User: The target is 5-hydroxyisourate hydrolase from Agaricomycetes: MSKSPITCHVLDSSIGRPAEGVAIQLQFFEPAKAEGDPDLFTPFAKGVTNSDGRCLDLLLPHEAKEMLHPGLYKIIFRTKEYFDRSNRESFYPWVEITFDLKNPNEHYHIPLLISPFSFTTYRGS

The starting design is an 89-residue minibinder: GVDPDRLPLQMTVDFTDDPDNPYIRILDVHAENVVSGQVLLKRAELPLEDPNPGDDELDWKIMMFFVPVILEVMVEMAAMEARRLRRLQ

Where does it sit on the target?

Model: The binder's first strand, from Leu9 to Phe15, pairs through backbone hydrogen bonds with the target's Phe117 to Ser125. Its first helix lies across the target's sheet, covering His9, Leu11, Leu113 and Tyr122. All structures and outcomes here are computed predictions about the interface, not measurements.

User: Gln10Asp changes a binder strand residue that rests against target Phe119. Is predicted binding better or worse than at the start?

Model: Worse, so the starting design remains the baseline. Asp10 only grazes target Tyr92 and Phe119. A shorter, charged side chain probably covers that aromatic surface poorly.

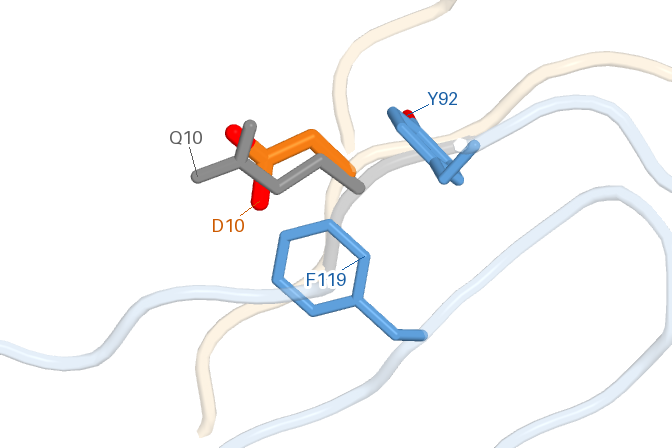
Gln10Asp beside target Tyr92 and Phe119, with the old side chain gray, the new one orange and target residues blue. In every panel, a dashed line is a polar contact in that particular model; the text counts only contacts that most of the models share.

User: Leu71Arg changes a binder helix residue with no lasting target contact. Does it leave predicted binding intact?

Model: Yes, and it improves the prediction, making this variant the baseline. Arg71 has no persistent contact either, and binder Val67 loses touch with target Ser13. The contacts don't explain the gain.

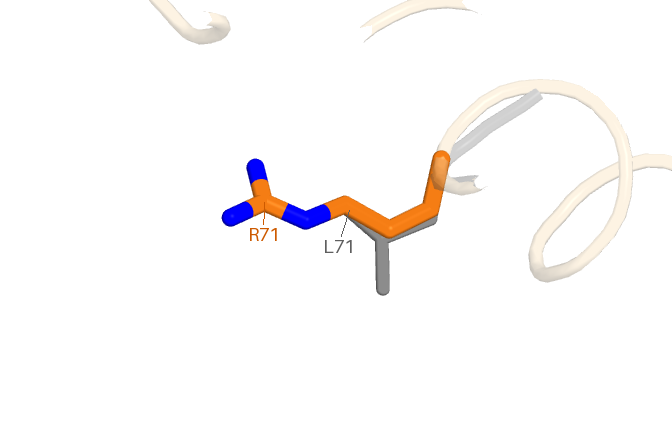
Leu71Arg, with no target residue near enough to draw.

User: Binder Phe15 lies against target Gly124 and forms backbone bonds with Arg123 and Ser125. True or false: Phe15Val is predicted to bind less tightly than the baseline.

Model: False; it is predicted to bind more tightly, and the mutation is kept. Val15 retains the backbone bonds and now packs against target Tyr122. Valine's preference for strands may help, along with its fit against that ring.

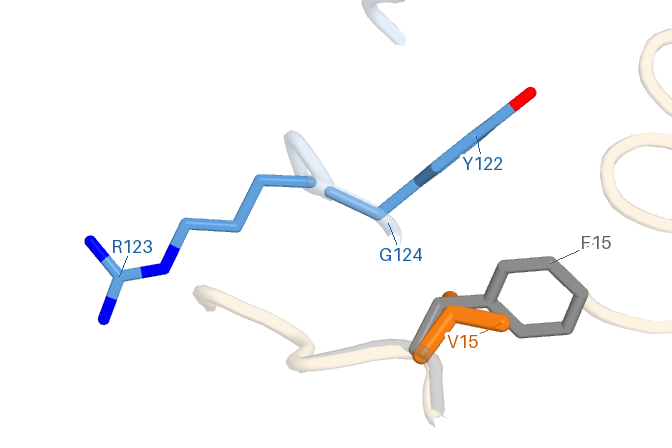
Phe15Val with target Tyr122, Arg123 and Gly124.

User: Met63, on the binder's helix, nestles among target His9, Leu11, Pro111, Leu112, Leu113 and Tyr122. Is Met63Trp a predicted improvement or a regression?

Model: A regression, so methionine stays. Trp63 touches target His9, Val10, Leu11 and Pro18, giving up Pro111 through Leu113 and Tyr122. Binder Trp60, Met64 and Val67 also lose contacts, although binder Val35 gains one with target Phe91. The rigid indole probably cannot settle where flexible methionine fits, and disturbs its neighbors.

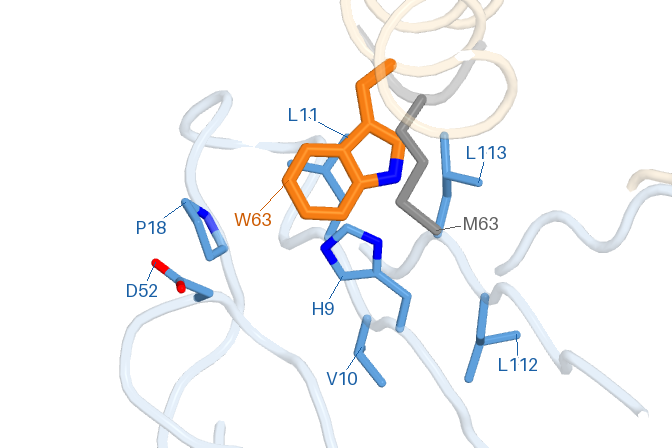
Met63Trp among target residues including His9, Val10, Leu11, Pro18 and Leu113.

User: Binder Phe66, a helical turn along, leans on target Tyr122. Does Phe66Leu preserve modelled binding?

Model: Yes, and modelled binding improves, so Leu66 joins Val15 and Arg71 in the baseline. It meets both Leu113 and Tyr122 on the target, while binder Met64 slips away from target Leu11. The smaller aliphatic side chain may fit this hydrophobic patch better than a flat ring.

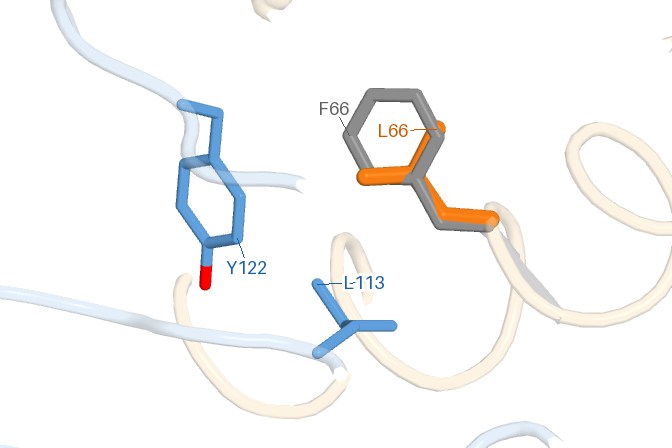
Phe66Leu with target Leu113 and Tyr122.

User: Arg6, in a binder loop, forms a salt bridge with target Glu89 and touches Phe117. True or false: Arg6Ile weakens predicted binding.

Model: False; predicted binding is roughly equal, and the baseline keeps arginine. Ile6 loses the salt bridge but still touches target Phe117. The charge pair may contribute little, or nonpolar packing may make up for it.

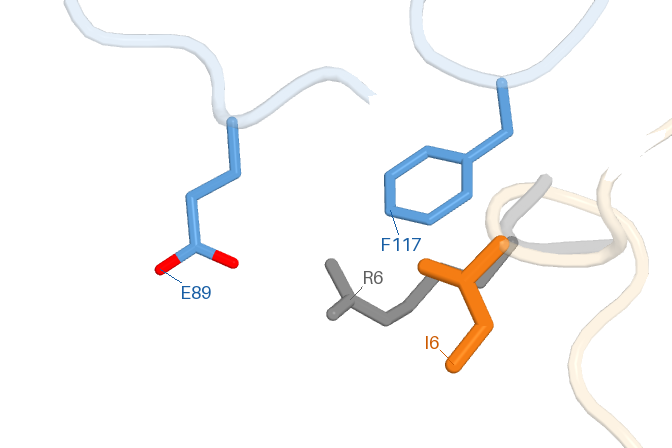
Arg6Ile with target Glu89 and Phe117.

User: Ile62, in the binder's helix, contacts target Tyr122. For computed binding, is Ile62Leu a step forward or back?

Model: Neither; it performs on par and is not adopted. Leu62 still contacts target Tyr122, though binder Val15 no longer does. Either isomer seems able to cover this part of the ring.

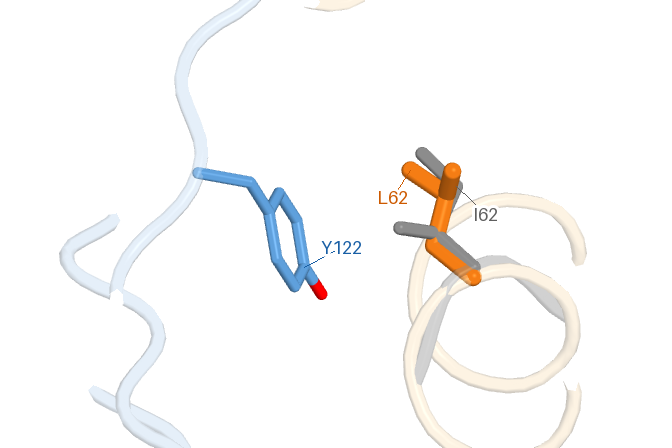
Ile62Leu with target Tyr122.

User: Binder Ile70 reaches from the helix to target Leu113 and Thr120. Does predicted binding survive Ile70Val?

Model: Yes, the prediction is essentially untouched, and the baseline stands. The shorter Val70 reaches target Thr120 but no longer Leu113. That loss may matter little because binder Met63 and Leu66 also cover that leucine.

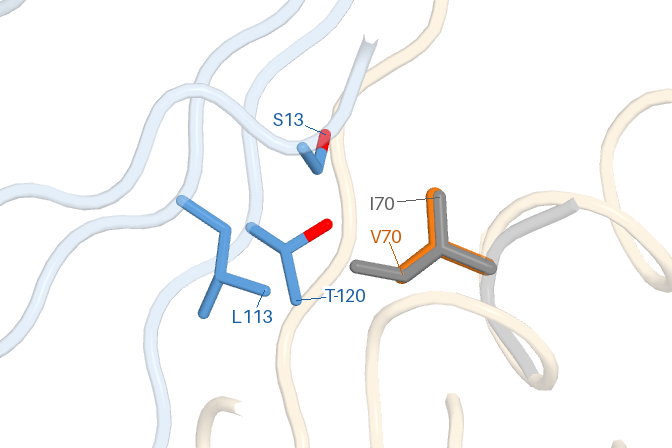
Ile70Val with target Ser13, Leu113 and Thr120.

User: Met64, also on the binder's helix, now only brushes target Leu11 and Gly16. True or false: the Met64Tyr variant is expected to bind less tightly.

Model: False; expected binding is about the same, and Met64 stays. Tyr64 packs against target Leu11, and binder Trp60 picks up target Asp52. The added contact brings no clear benefit, perhaps because it lies at the edge of the site.

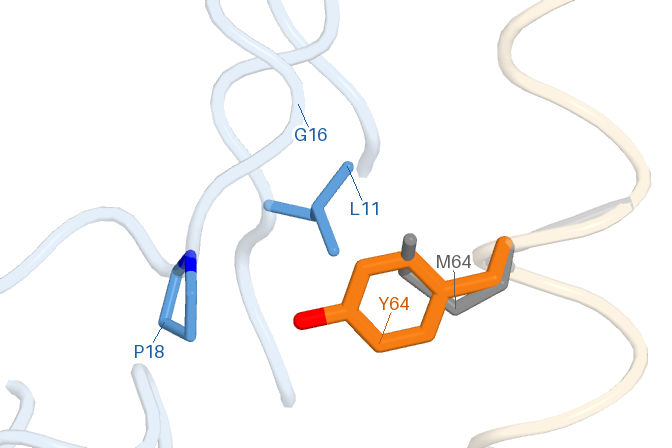
Met64Tyr with target Leu11, Gly16 and Pro18.

User: Asp14, on the binder's strand, makes a salt bridge with target Arg123. Does Asp14Tyr improve or worsen predicted binding?

Model: Neither; it is level with the baseline, which keeps aspartate. Tyr14 lies against target Arg123 instead of pairing with its charge. Aromatic rings often pack well with arginine, so one interaction plausibly replaces the other.

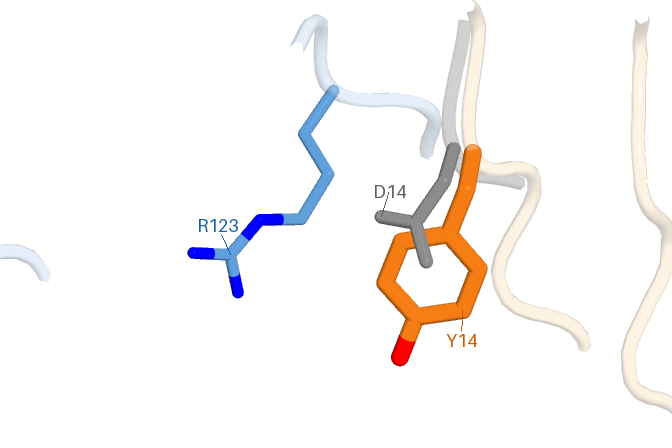
Asp14Tyr with target Arg123.

User: In the baseline, binder Val15 touches target Tyr122 and Ser125, with backbone bonds to Arg123 and Ser125. Does Val15Thr leave computed binding intact?

Model: Yes, computed binding hardly changes, and valine remains. Thr15 keeps the backbone pairing and exchanges the packing for a hydrogen bond to the backbone of target Arg123. Threonine shares valine's branched, strand-friendly shape, and the new bond may offset the lost packing.

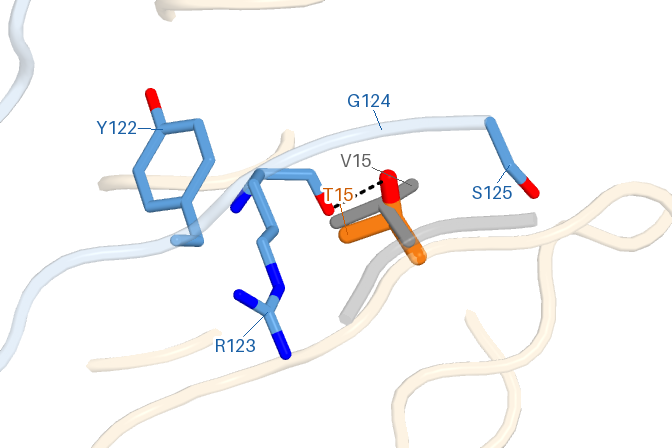
Val15Thr with target Tyr122, Arg123, Gly124 and Ser125.

User: Binder Met11 pairs with the backbone of target Phe119 and Thr121 and sits against Thr120. True or false: Met11Leu lowers predicted affinity.

Model: False; predicted affinity is similar, so the baseline is unchanged. Leu11 makes the same contacts. The backbone probably does much of the work at this strand position, with either hydrophobic side chain sufficing.

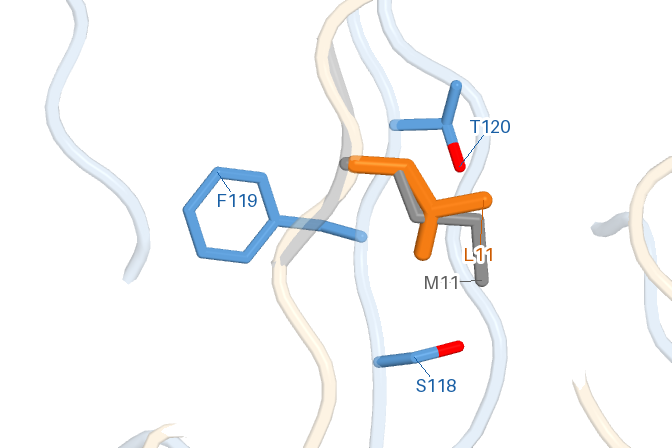
Met11Leu with target Ser118, Phe119 and Thr120.

User: Arg6Tyr replaces the binder's loop arginine, which pairs with target Glu89 and touches Phe117. Is that a gain or a loss in modelled binding?

Model: Neither; the variant is comparable and is not carried forward. Tyr6 keeps target Phe117 without the salt bridge, and binder Met64 regains target Leu11. As with isoleucine, the charge pair appears replaceable.

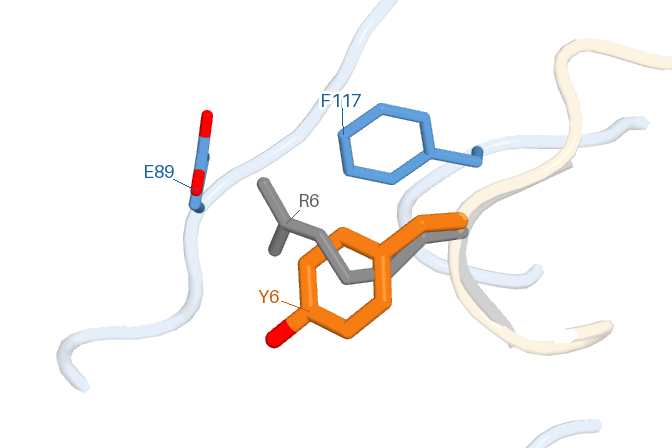
Arg6Tyr with target Glu89 and Phe117.

User: Ile70Leu alters the binder helix residue that covers target Leu113 and Thr120. Does predicted binding hold up?

Model: Yes, the prediction is much the same, and Ile70 stays. Leu70 keeps both contacts, while binder Met64 again reaches target Leu11. Together with the valine variant, this suggests a position tolerant of different aliphatic shapes.

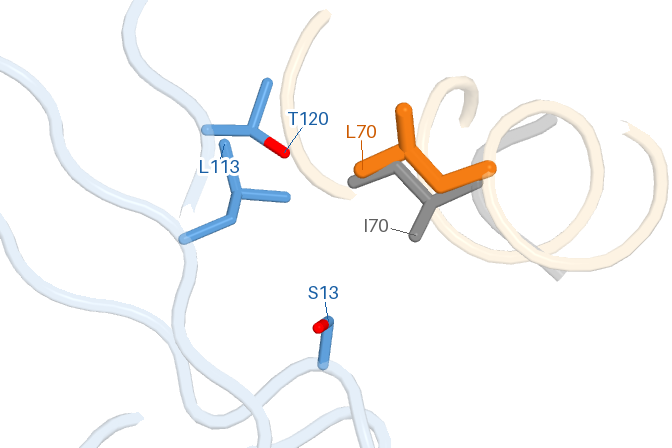
Ile70Leu with target Ser13, Leu113 and Thr120.

User: Val67, on the binder's helix, rests on target Gly16. True or false: Val67Leu is predicted to loosen binding.

Model: False; binding is predicted to be about equal, and the baseline retains valine. Leu67 spans target Leu11, Ser13 and Gly16, and binder Val35 meets target Phe91. The contacts don't explain why this broader coverage brings no gain.

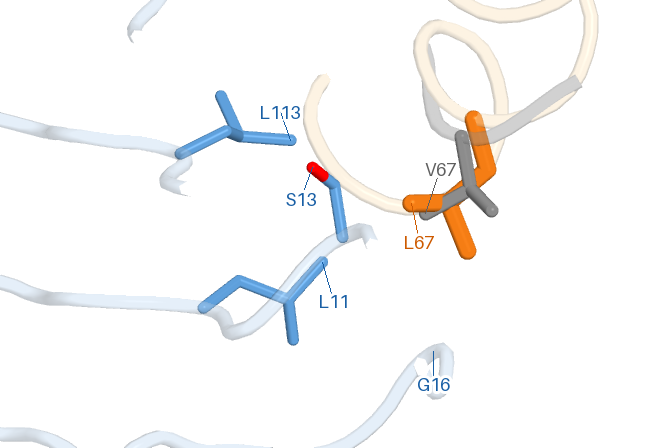
Val67Leu with target Leu11, Ser13, Gly16 and Leu113.

User: Val15Tyr replaces the binder valine that touches target Tyr122 and Ser125 and pairs with the Arg123 and Ser125 backbone. Is it a predicted improvement or a regression?

Model: Neither; it is on par, so valine stays. Tyr15 preserves the pairing and lies along target Tyr122, Arg123 and Gly124, while binder Thr16 touches target Ser125. Since tyrosine matches valine, small size or branching alone cannot explain valine's advantage over phenylalanine. Tyrosine's wider packing may be another way to secure this end of the strand.

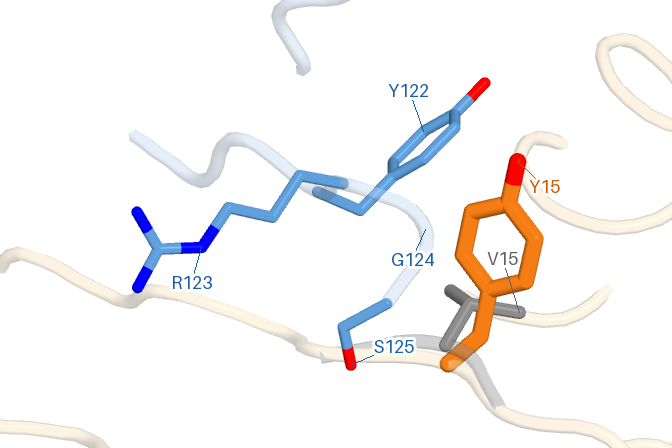
Val15Tyr with target Tyr122, Arg123, Gly124 and Ser125.

User: Which design is best overall?

Model: The baseline carrying Phe15Val, Phe66Leu and Leu71Arg, which has a confidently modelled interface and is predicted to bind far better than the start. Its sequence is: GVDPDRLPLQMTVDVTDDPDNPYIRILDVHAENVVSGQVLLKRAELPLEDPNPGDDELDWKIMMFLVPVIREVMVEMAAMEARRLRRLQ

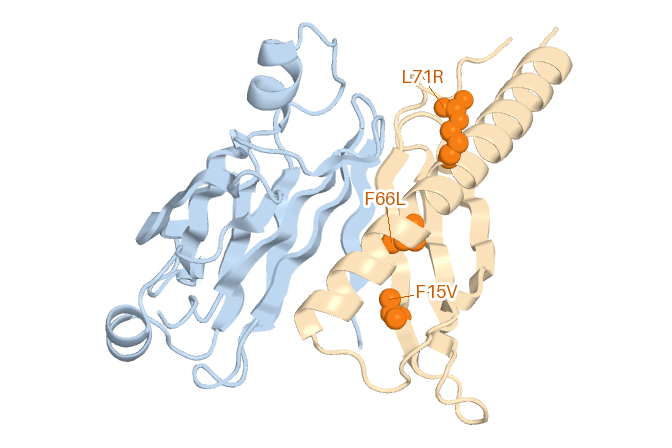
The whole final complex, with the target pale blue, the binder pale orange and the side chains changed by Phe15Val, Phe66Leu and Leu71Arg as orange spheres.

User: What does this target want from a binder?

Model: The predictions favor a strand that extends the target's sheet, with binder positions 9, 11, 13 and 15 supplying backbone bonds to target Phe117 through Ser125. On the binder, methionine or leucine suits position 11, and valine, threonine or tyrosine suits 15. Glutamine at 10 covers target Phe119.

They also favor a helix with an aliphatic face over target Leu113 and Tyr122: flexible methionine at binder position 63, leucine at 66, isoleucine or leucine at 62, and either of those or valine at 70. Nearby, binder Asp56 pairs with target Lys3 and Arg54, binder Asp59 hydrogen-bonds to target His9, His109 and Tyr122, and binder Trp60 covers target His9, Leu11 and Pro18, though no variant tests these positions. Arginine is preferred to leucine at binder position 71 for reasons the contacts don't reveal.

The salt bridges at binder positions 6 and 14 each appear replaceable by packing, and larger side chains at 64 and 67 bring no clear predicted gain. The binder residues to avoid, by these predictions, are aspartate at 10, tryptophan at 63, and phenylalanine at 15 or 66.